Designing a nanobody against a DUF4062 domain-containing protein

How do you cover a greasy patch of protein while also satisfying the charged and polar groups around it? That is the problem posed by our site, on a DUF4062 domain-containing protein from Bacteroidota. Every structure here is a computed model, and every binding effect is predicted from those models rather than measured.

Here is the target: MPAEAPIKIMLSSTVYGNQHNIESLYAILTGYGYKVLCSHKGTIYNIPGKSPEESCLAAVEECDFFLGIIFPYYGSGITHKEFERAVALNKPRGFLAHAHIPFLRTLLKQFMYDGNGDRTSFKLDKKTTVLDSLNVIDMYNLAVGDGKPLDKRIWAQEFTKYEVDGADFVRTQFEDVERFSNDLKALKNGK

And here is our starting nanobody: DVQLVESGGGLVQPGGSLRLSCAASGDISKIPIYGWYRQAPGKQRELVATIQSNGRTDYADSVKGRFTISRDNAKNTVYLQMNSLRPEDTAVYYCNANQTFWLPPETSYWGQGTLVTVSS

Folding the sequences together gives this model.
């Protein structure tokens, strides 16, 4: 029997200053046999006739699983749009987030959102050493399904130093390719 | 493999309290999240509370403020403290452990359940 096509994982991350960590993750996942869609490795970029953003969003549509990693850096907002697309398409997905993000979310929630859950005028006037934009908290809320019933929410796995605790967690989740393949089949069947 | 054993269920009057325990054993060093679910007769099983390995908790709106999930890492036991119990809390309560972070999880482990009855 010919081998089945490899599982496609979209790797989406708010990576400034963490390029090495994302390249290492790409290599690990590729070593397990997954096809990794990641703009930092050129596996997405350069679709003729499409903008870089359009190419990244097309990759989200193409992937079998969406892996999001949220560092406390919002950047240009392209990663946030990838998250929005993955959630809107109900892609099988999992998220990791730097521990500062859920901590700051808890601290700032009553200032950032009113009683209806709408953003207030509260904002940071300057970047900080901890966080460049409050929009990264909005991206986190989207990822975990904030405001949805508990059974429709997911958690984002926290890390404090990606190369220590984040990377080990990712290995434990993806190293068993057969388990992951079986889980994806169950997710696609509407579970 | 992971084994989960619930205990602490029983009959309690409205307004009362009960603490459920879930003893976990086996290959549990990497479990990222535990949960308590409940299933009332004729209803679908619903998620009640979760606790992540770092201690973060979350709750269904129907129990928020009345139930507290907690974990004793030394005993590998997860607890559900249920206060201000109401008849609608009557259900079989199940402990759950997820090995994976994708949603919904397919590699969950379940206990056999413990019955909680809230009745006069």
């Amino acid at each position: 029997m010919p081998a089945e096509a490899p599982i496609k994982i979209m790797l989406s991350s708010t990576v400034y200053g963490n390029q090495h960590n994302i390249e290492s993750l790409y290599a690990i996942l590729t070593g397990y046999g997954y096809k990794v869609l990641c703009s930092h490795k050129g596996t997405i970029y350069n679709i003729p006739g499409k903008s870089p953003e359009e190419s990244c969003l097309a990759a989200v549509e193409e992937c079998d699983f969406f892996l999001g990693i949220i560092f406390p850096y919002y950047g240009s907002g392209i990663t946030h749009k990838e998250f929005e697309r993955a959630v809107a398409l109900n892609k099988p997905r999992g998220f990791l987030a730097h521990a500062h993000i859920p901590f700051l979310r808890t601290l700032l929630k009553q200032f950032m959102y009113d009683g209806n859950g709408d953003r207030t005028s509260f904002k940071l006037d300057k970047k900080t050493t901890v966080l460049d934009s409050l929009n990264v908290i909005d991206m986190y809320n989207l990822a975990v399904g904030d405001g949805k019933p508990l059974d429709k929410r997911i958690w984002a796995q926290e890390f404090t130093k990606y190369e220590v605790d984040g990377a080990d967690f990712v290995r434990t989740q993806f190293e068993d390719v057969e388990r992951f393949s079986n889980d994806l089949k169950a997710l696609k069947n509407g579970k | 493999d992971v084994q989960l054993v619930e205990s602490g269920g029983g009959l309690v009057q409205p307004g009362g309290s009960l603490r459920l325990s879930c003893a976990a054993s086996g290959d549990i060093s990497k479990i990222p999240i535990y949960g308590w679910y409940r299933q009332a007769p004729g209803k679908q099983r619903e998620l009640v509370a979760t606790i992540q390995s770092n201690g973060r908790t979350d709750y269904a709106d129907s129990v928020k403020g009345r139930f507290t999930i907690s974990r004793d890492n030394a005993k590998n036991t997860v607890y559900l403290q249920m206060n201000s119990l109401r008849p609608e809390d009557t259900a079989v309560y199940y402990c759950n452990a997820n090995q994976t972070f994708w949603l919904p999880p397919e590699t969950s482990y379940w206990g056999q359940g413990t019955l909680v009855t809230v009745s006069s």

Numbering runs sequentially along each chain, without an antibody scheme. At the start, F101 and W102, in the binder's CDR3 loop, lie against a hydrophobic surface that includes the target's F65 and F174. CDR1 and CDR2 gather around target W155, while binder R56 and D58 form salt bridges with target E158 and R153. Each variant is made from the best design so far, which we call the template.

1. We begin with I33L in CDR1 and T100N in CDR3, and the variant is predicted to bind more tightly. Leucine rests on target W155, as isoleucine did. Threonine only grazed the target, whereas the asparagine hydrogen-bonds to target D183, a natural partner for an amide. Binder K30 also gains a salt bridge to target E175. The new polar contacts plausibly help, though we cannot divide the credit between the swaps. Both go into the template.

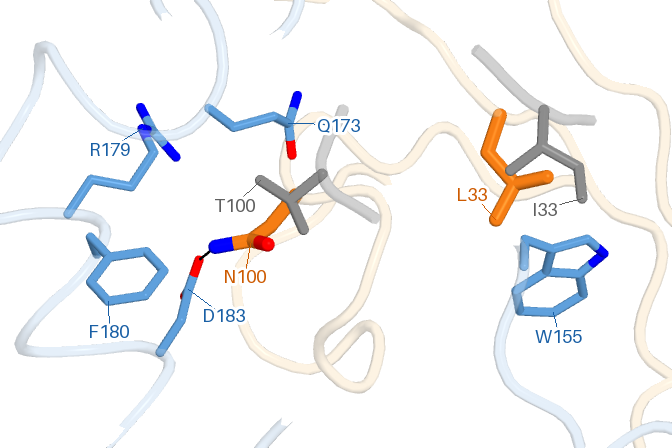
Binder swaps T100N and I33L with target W155, Q173, R179 and D183; old side chains are gray, new ones orange and target residues blue. Dashes in these pictures mark polar contacts in a single prediction; the text follows the consensus of the predictions, so the two can differ.

2. Next come D58E in CDR2 and Q99Y in CDR3, which come out behind in the prediction. Glutamate keeps the salt bridge to target R153, but trades aspartate's hydrogen bond to target W155 for packing. Tyrosine keeps the backbone bond to target Q173, but loses glutamine's hydrogen bond to target R179. Perhaps the larger side chains fit these polar partners less well. The template stands.

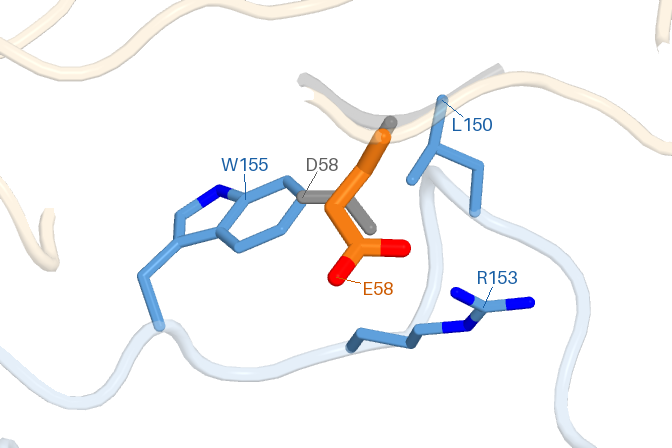
Binder swap D58E with target L150, R153 and W155.

3. With Q52R in CDR2 and P104A in CDR3, the nanobody is predicted to bind far more weakly. In the template, the glutamine lies against target W155 and the proline against target L187 and K191. The variant cannot be placed reliably, so we have no new contacts to read. Arginine might crowd its surroundings, or alanine might loosen the loop, but those are guesses. We keep neither.

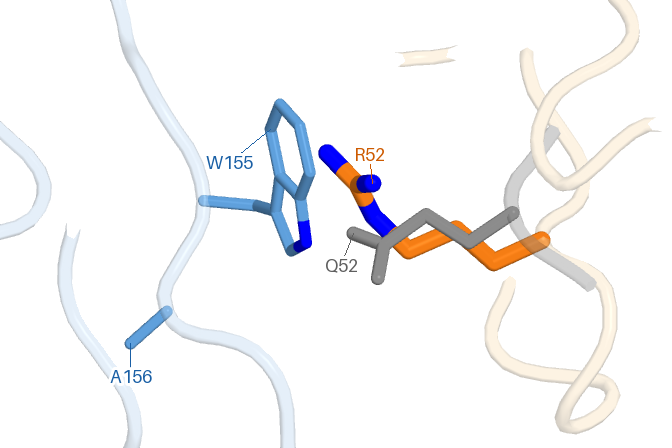
Binder swap Q52R with target W155 and A156.

4. Pairing D58T with P104L puts the variant far behind in the prediction. Threonine removes the charge that faced target R153, and leucine removes the ring that restrained the CDR3 backbone. Again, no trustworthy complex emerges. This variant and the previous one both replace P104, which suggests that the proline matters without isolating its effect. The template is unchanged.

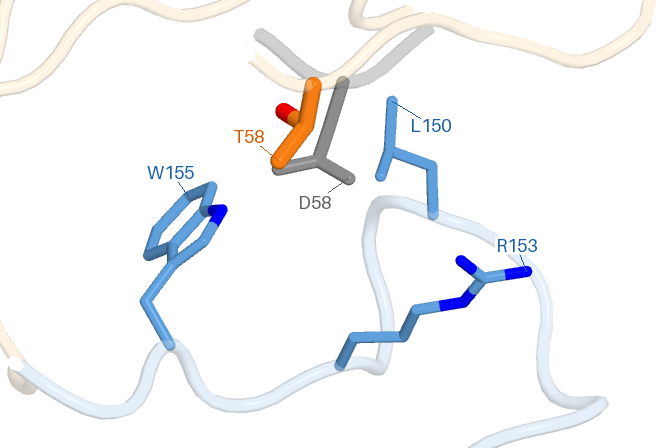
Binder swap D58T with target L150, R153 and W155.

5. Now take P32F in CDR1 and N54H in CDR2: binding is predicted to be weaker. Phenylalanine keeps proline's contact with target F169 and also reaches target W155 and Q157. Histidine, like asparagine, only brushes the surface. Meanwhile CDR3 gives up some packing, including binder L103 against target F180. Extra bulk in one loop may be disturbing its neighbour, and we leave both swaps out.

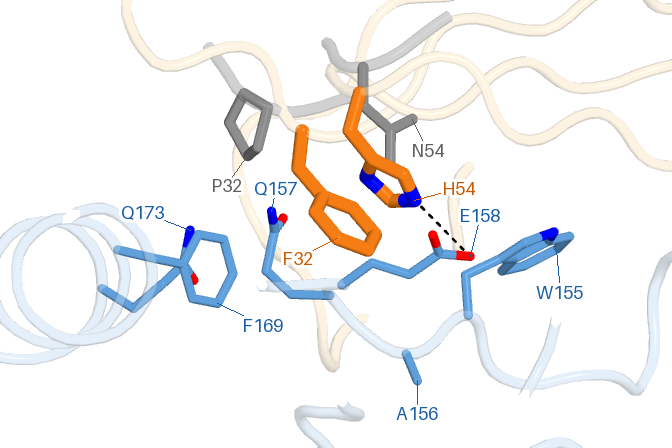
Binder swaps P32F and N54H with target W155, Q157, E158 and F169.

6. The adjacent CDR3 swaps N100R and F101Y come out far behind in the prediction. Arginine makes a salt bridge with target D183, where asparagine made a hydrogen bond, but it also brings positive charge close to target R179. Tyrosine loses phenylalanine's contact with target F169 and its backbone bond to target Q173, and binder W102 loses touch with target L67 and F95. Charge repulsion or an awkward hydroxyl could each be responsible. Neither swap is kept.

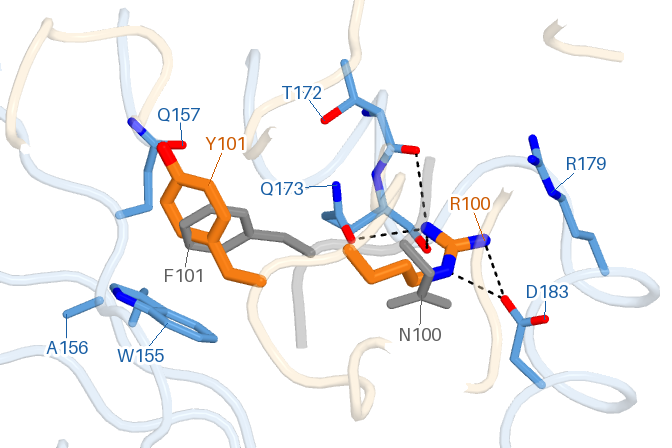
Binder swaps F101Y and N100R with target W155, Q173, R179 and D183.

7. E106R and Y109K, further along CDR3, leave predicted binding about the same. Glutamate lay against target K191, while arginine forms a salt bridge with target D183. Binder T107, however, loses its hydrogen bond to that aspartate, and binder K30 loses its bridge to target E175, so gains and losses may cancel. Position 109 makes no lasting contact either way. We stay with the template.

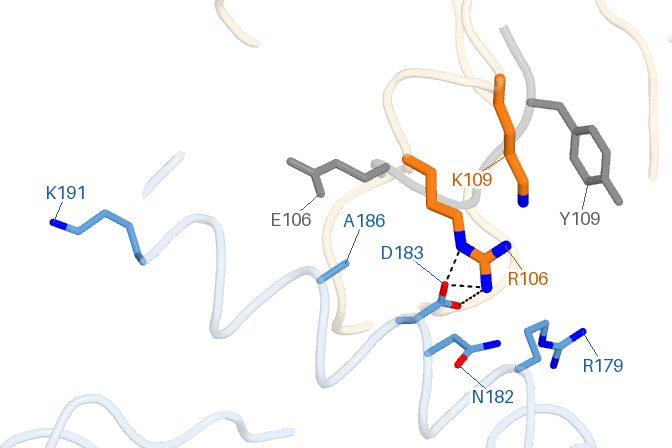
Binder swaps E106R and Y109K with target R179, D183, A186 and K191.

8. Combine L33A with D58E, and the variant is predicted to bind far more weakly. Alanine still touches target W155, with less surface to offer. Glutamate again keeps the salt bridge but drops the hydrogen bond to that tryptophan, and binder W102 loses its bond to the tryptophan's backbone. A looser hold around target W155 is a reasonable explanation. Both swaps are set aside.

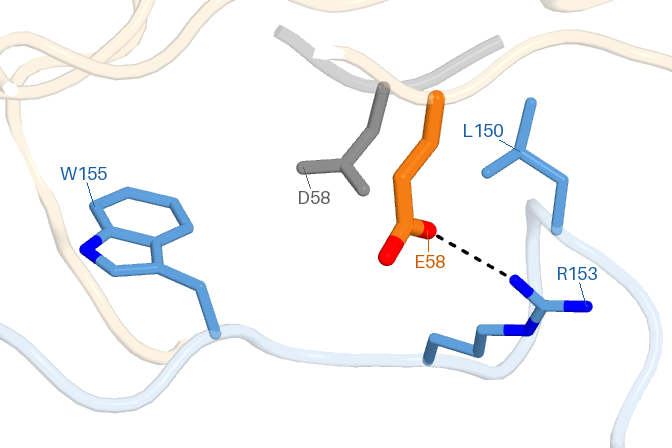
Binder swap D58E with target L150, R153 and W155.

9. With R56Y in CDR2 and F101Y in CDR3, the design falls far behind in the prediction. Position 56 exchanges its salt bridge to target E158 for a hydrogen bond to target R105. Position 101 leaves target W155 and F169 for target R179, and binder L33 loses its contact with the tryptophan too. Both variants carrying Y101 fare badly, hinting that a hydroxyl is unwelcome there, although each has a second swap. The template stays.

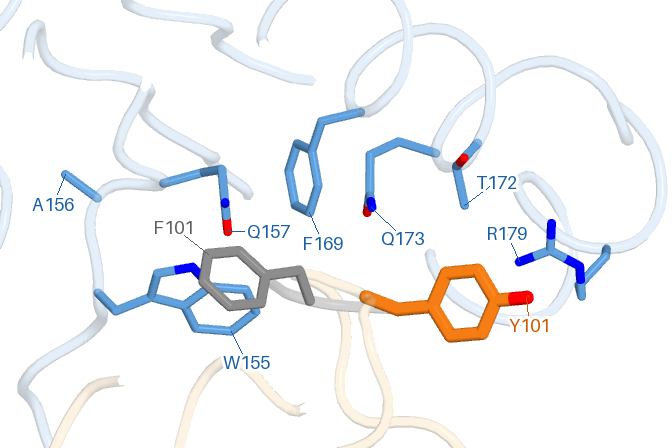
Binder swap F101Y with target W155, F169, Q173 and R179.

10. Q52T and D58G, both in CDR2, come out ahead in the prediction. Threonine lies against target W155, as glutamine did. Glycine hardly reaches the target, giving up both the salt bridge to target R153 and the hydrogen bond to the tryptophan. But look at the neighbours: binder N54 now hydrogen-bonds to target Q157, and binder R56 settles against target W155. Smaller side chains may let the loop seat better. This becomes our template.

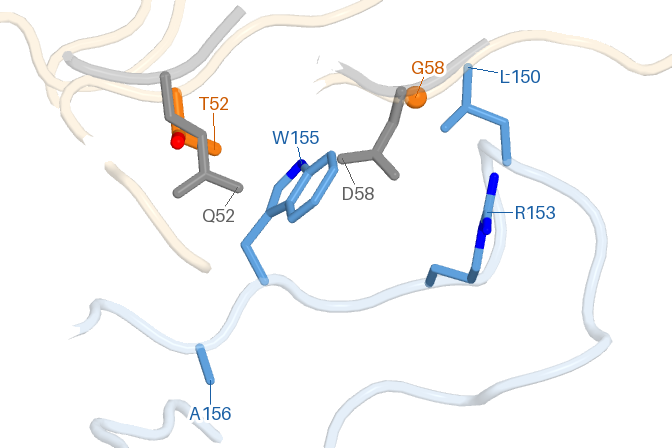
Binder swaps D58G and Q52T with target L150, R153, W155 and A156.

11. In CDR3, F101L and E106V give a variant that is predicted to bind more tightly. Leucine retains the contacts with target W155, Q157 and F169 and the backbone bond to target Q173, so an aromatic ring seems unnecessary. Valine keeps the backbone bond to target D183 while removing a negative charge near that acid. Better fit or less repulsion could explain the gain, and binder Q99 also recovers a hydrogen bond to target R179. We carry both swaps forward.

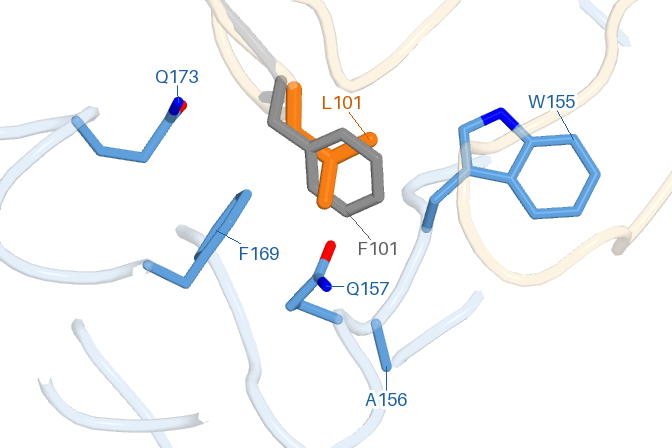
Binder swap F101L with target W155, Q157, F169 and Q173.

12. G58D in CDR2 and Q99L in CDR3 come out about level in the prediction. Aspartate restores the salt bridge to target R153. Leucine keeps the backbone bond to target Q173, but its side chain cannot hydrogen-bond to target R179. Binder K30 and N54 also lose polar contacts, which may offset whatever the restored bridge offers. The template does not change.

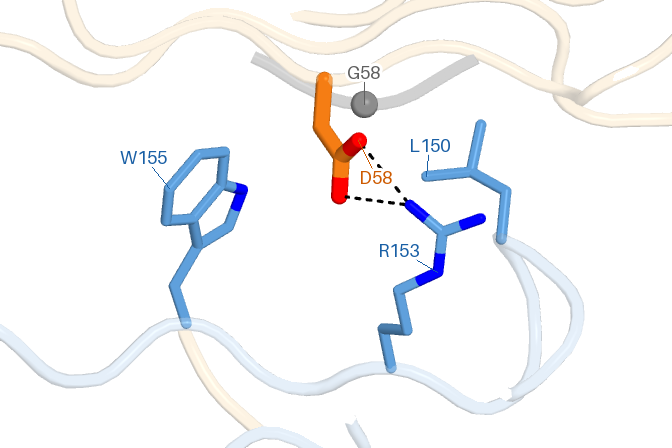
Binder swap G58D with target L150, R153 and W155.

13. When Q99L is paired with T107L in CDR3, predicted binding is again much the same. L99 still lies against target R179 and keeps its backbone bond, while position 107 only skims target D183 before and after. Glutamine's side-chain hydrogen bond therefore looks dispensable in this template, which we retain.

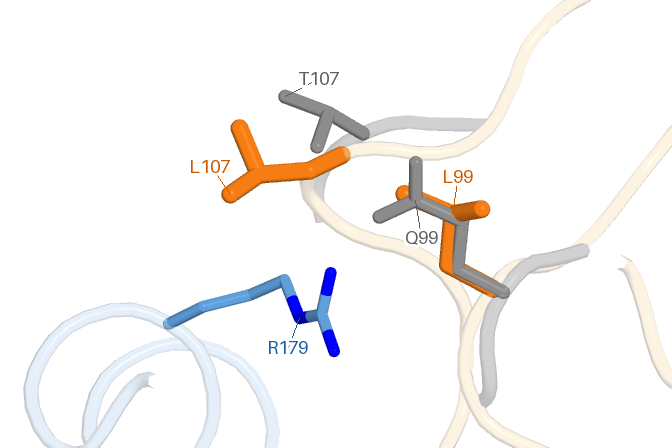
Binder swaps Q99L and T107L with target R179.

14. The CDR2 pair R56G and G58L is predicted to make binding far weaker. Arginine lay against target P102 and W155 and formed a salt bridge with target E158; glycine scarcely makes contact. Binder N54 loses its hold on that glutamate as well. Leucine adds packing against target L150, R153 and W155, but apparently cannot compensate, and may itself crowd the loop. We take neither swap.

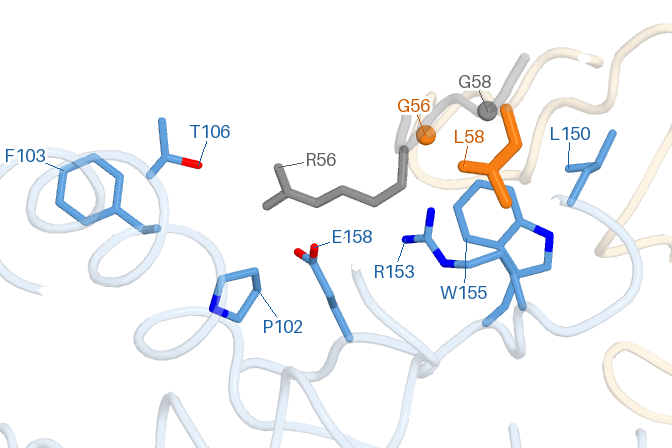
Binder swaps R56G and G58L with target P102, L150, R153, W155 and E158.

15. V106T and T107L, in CDR3, make no clear difference to the prediction. Threonine keeps valine's backbone bond to target D183 and adds a contact with target N182. Position 107 goes from a glancing contact to no steady one. This stretch seems tolerant, and the template remains.

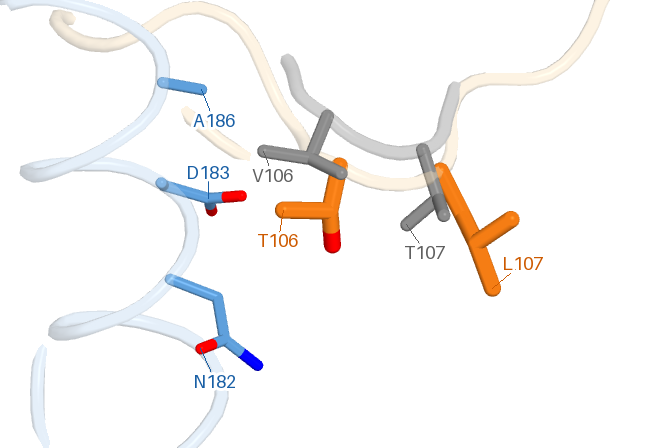
Binder swaps V106T and T107L with target N182, D183 and A186.

The best design overall is variant 11, carrying I33L, Q52T, D58G, T100N, F101L and E106V. It is predicted to bind far more tightly than the start, and its interface is modelled with confidence.

Here is its sequence: DVQLVESGGGLVQPGGSLRLSCAASGDISKIPLYGWYRQAPGKQRELVATITSNGRTGYADSVKGRFTISRDNAKNTVYLQMNSLRPEDTAVYYCNANQNLWLPPVTSYWGQGTLVTVSS

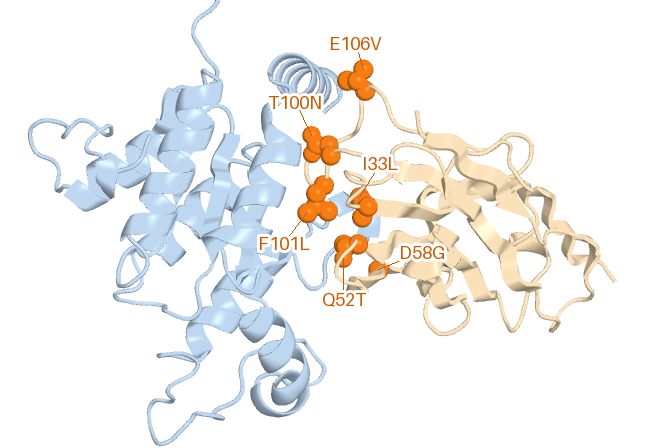
The whole final complex, with the target pale blue, the binder pale orange and side chains that differ from the start as orange spheres.

So what does this target want? The predictions favor a hydrophobic CDR3 tip. Binder W102, never swapped, now covers the patch around target F65, L67, F95 and F174. Beside it, binder L101 spans target W155 and F169, L103 meets target F180 and L184, and P104 rests on target L187. Polar contacts frame that core: the binder's N100 and its backbone at 106 bond to target D183, and its backbone at 99 and 101 bonds to target Q173.

Around target W155, the predictions favor a binder with leucine at 33, compact residues at 52 and 58, and arginine at 56 to pair with target E158. They argue against tyrosine at 101 and against replacing R56 or P104. Arginine at 52 or 100, alanine at 33, glutamate at 58 and added rings at 32, 54 or 99 also appear only in variants that fall behind, though paired swaps leave individual blame uncertain. Above all, the predictions favor keeping the loops well seated, since an added salt bridge or bulkier side chain can cost as much elsewhere as it gains.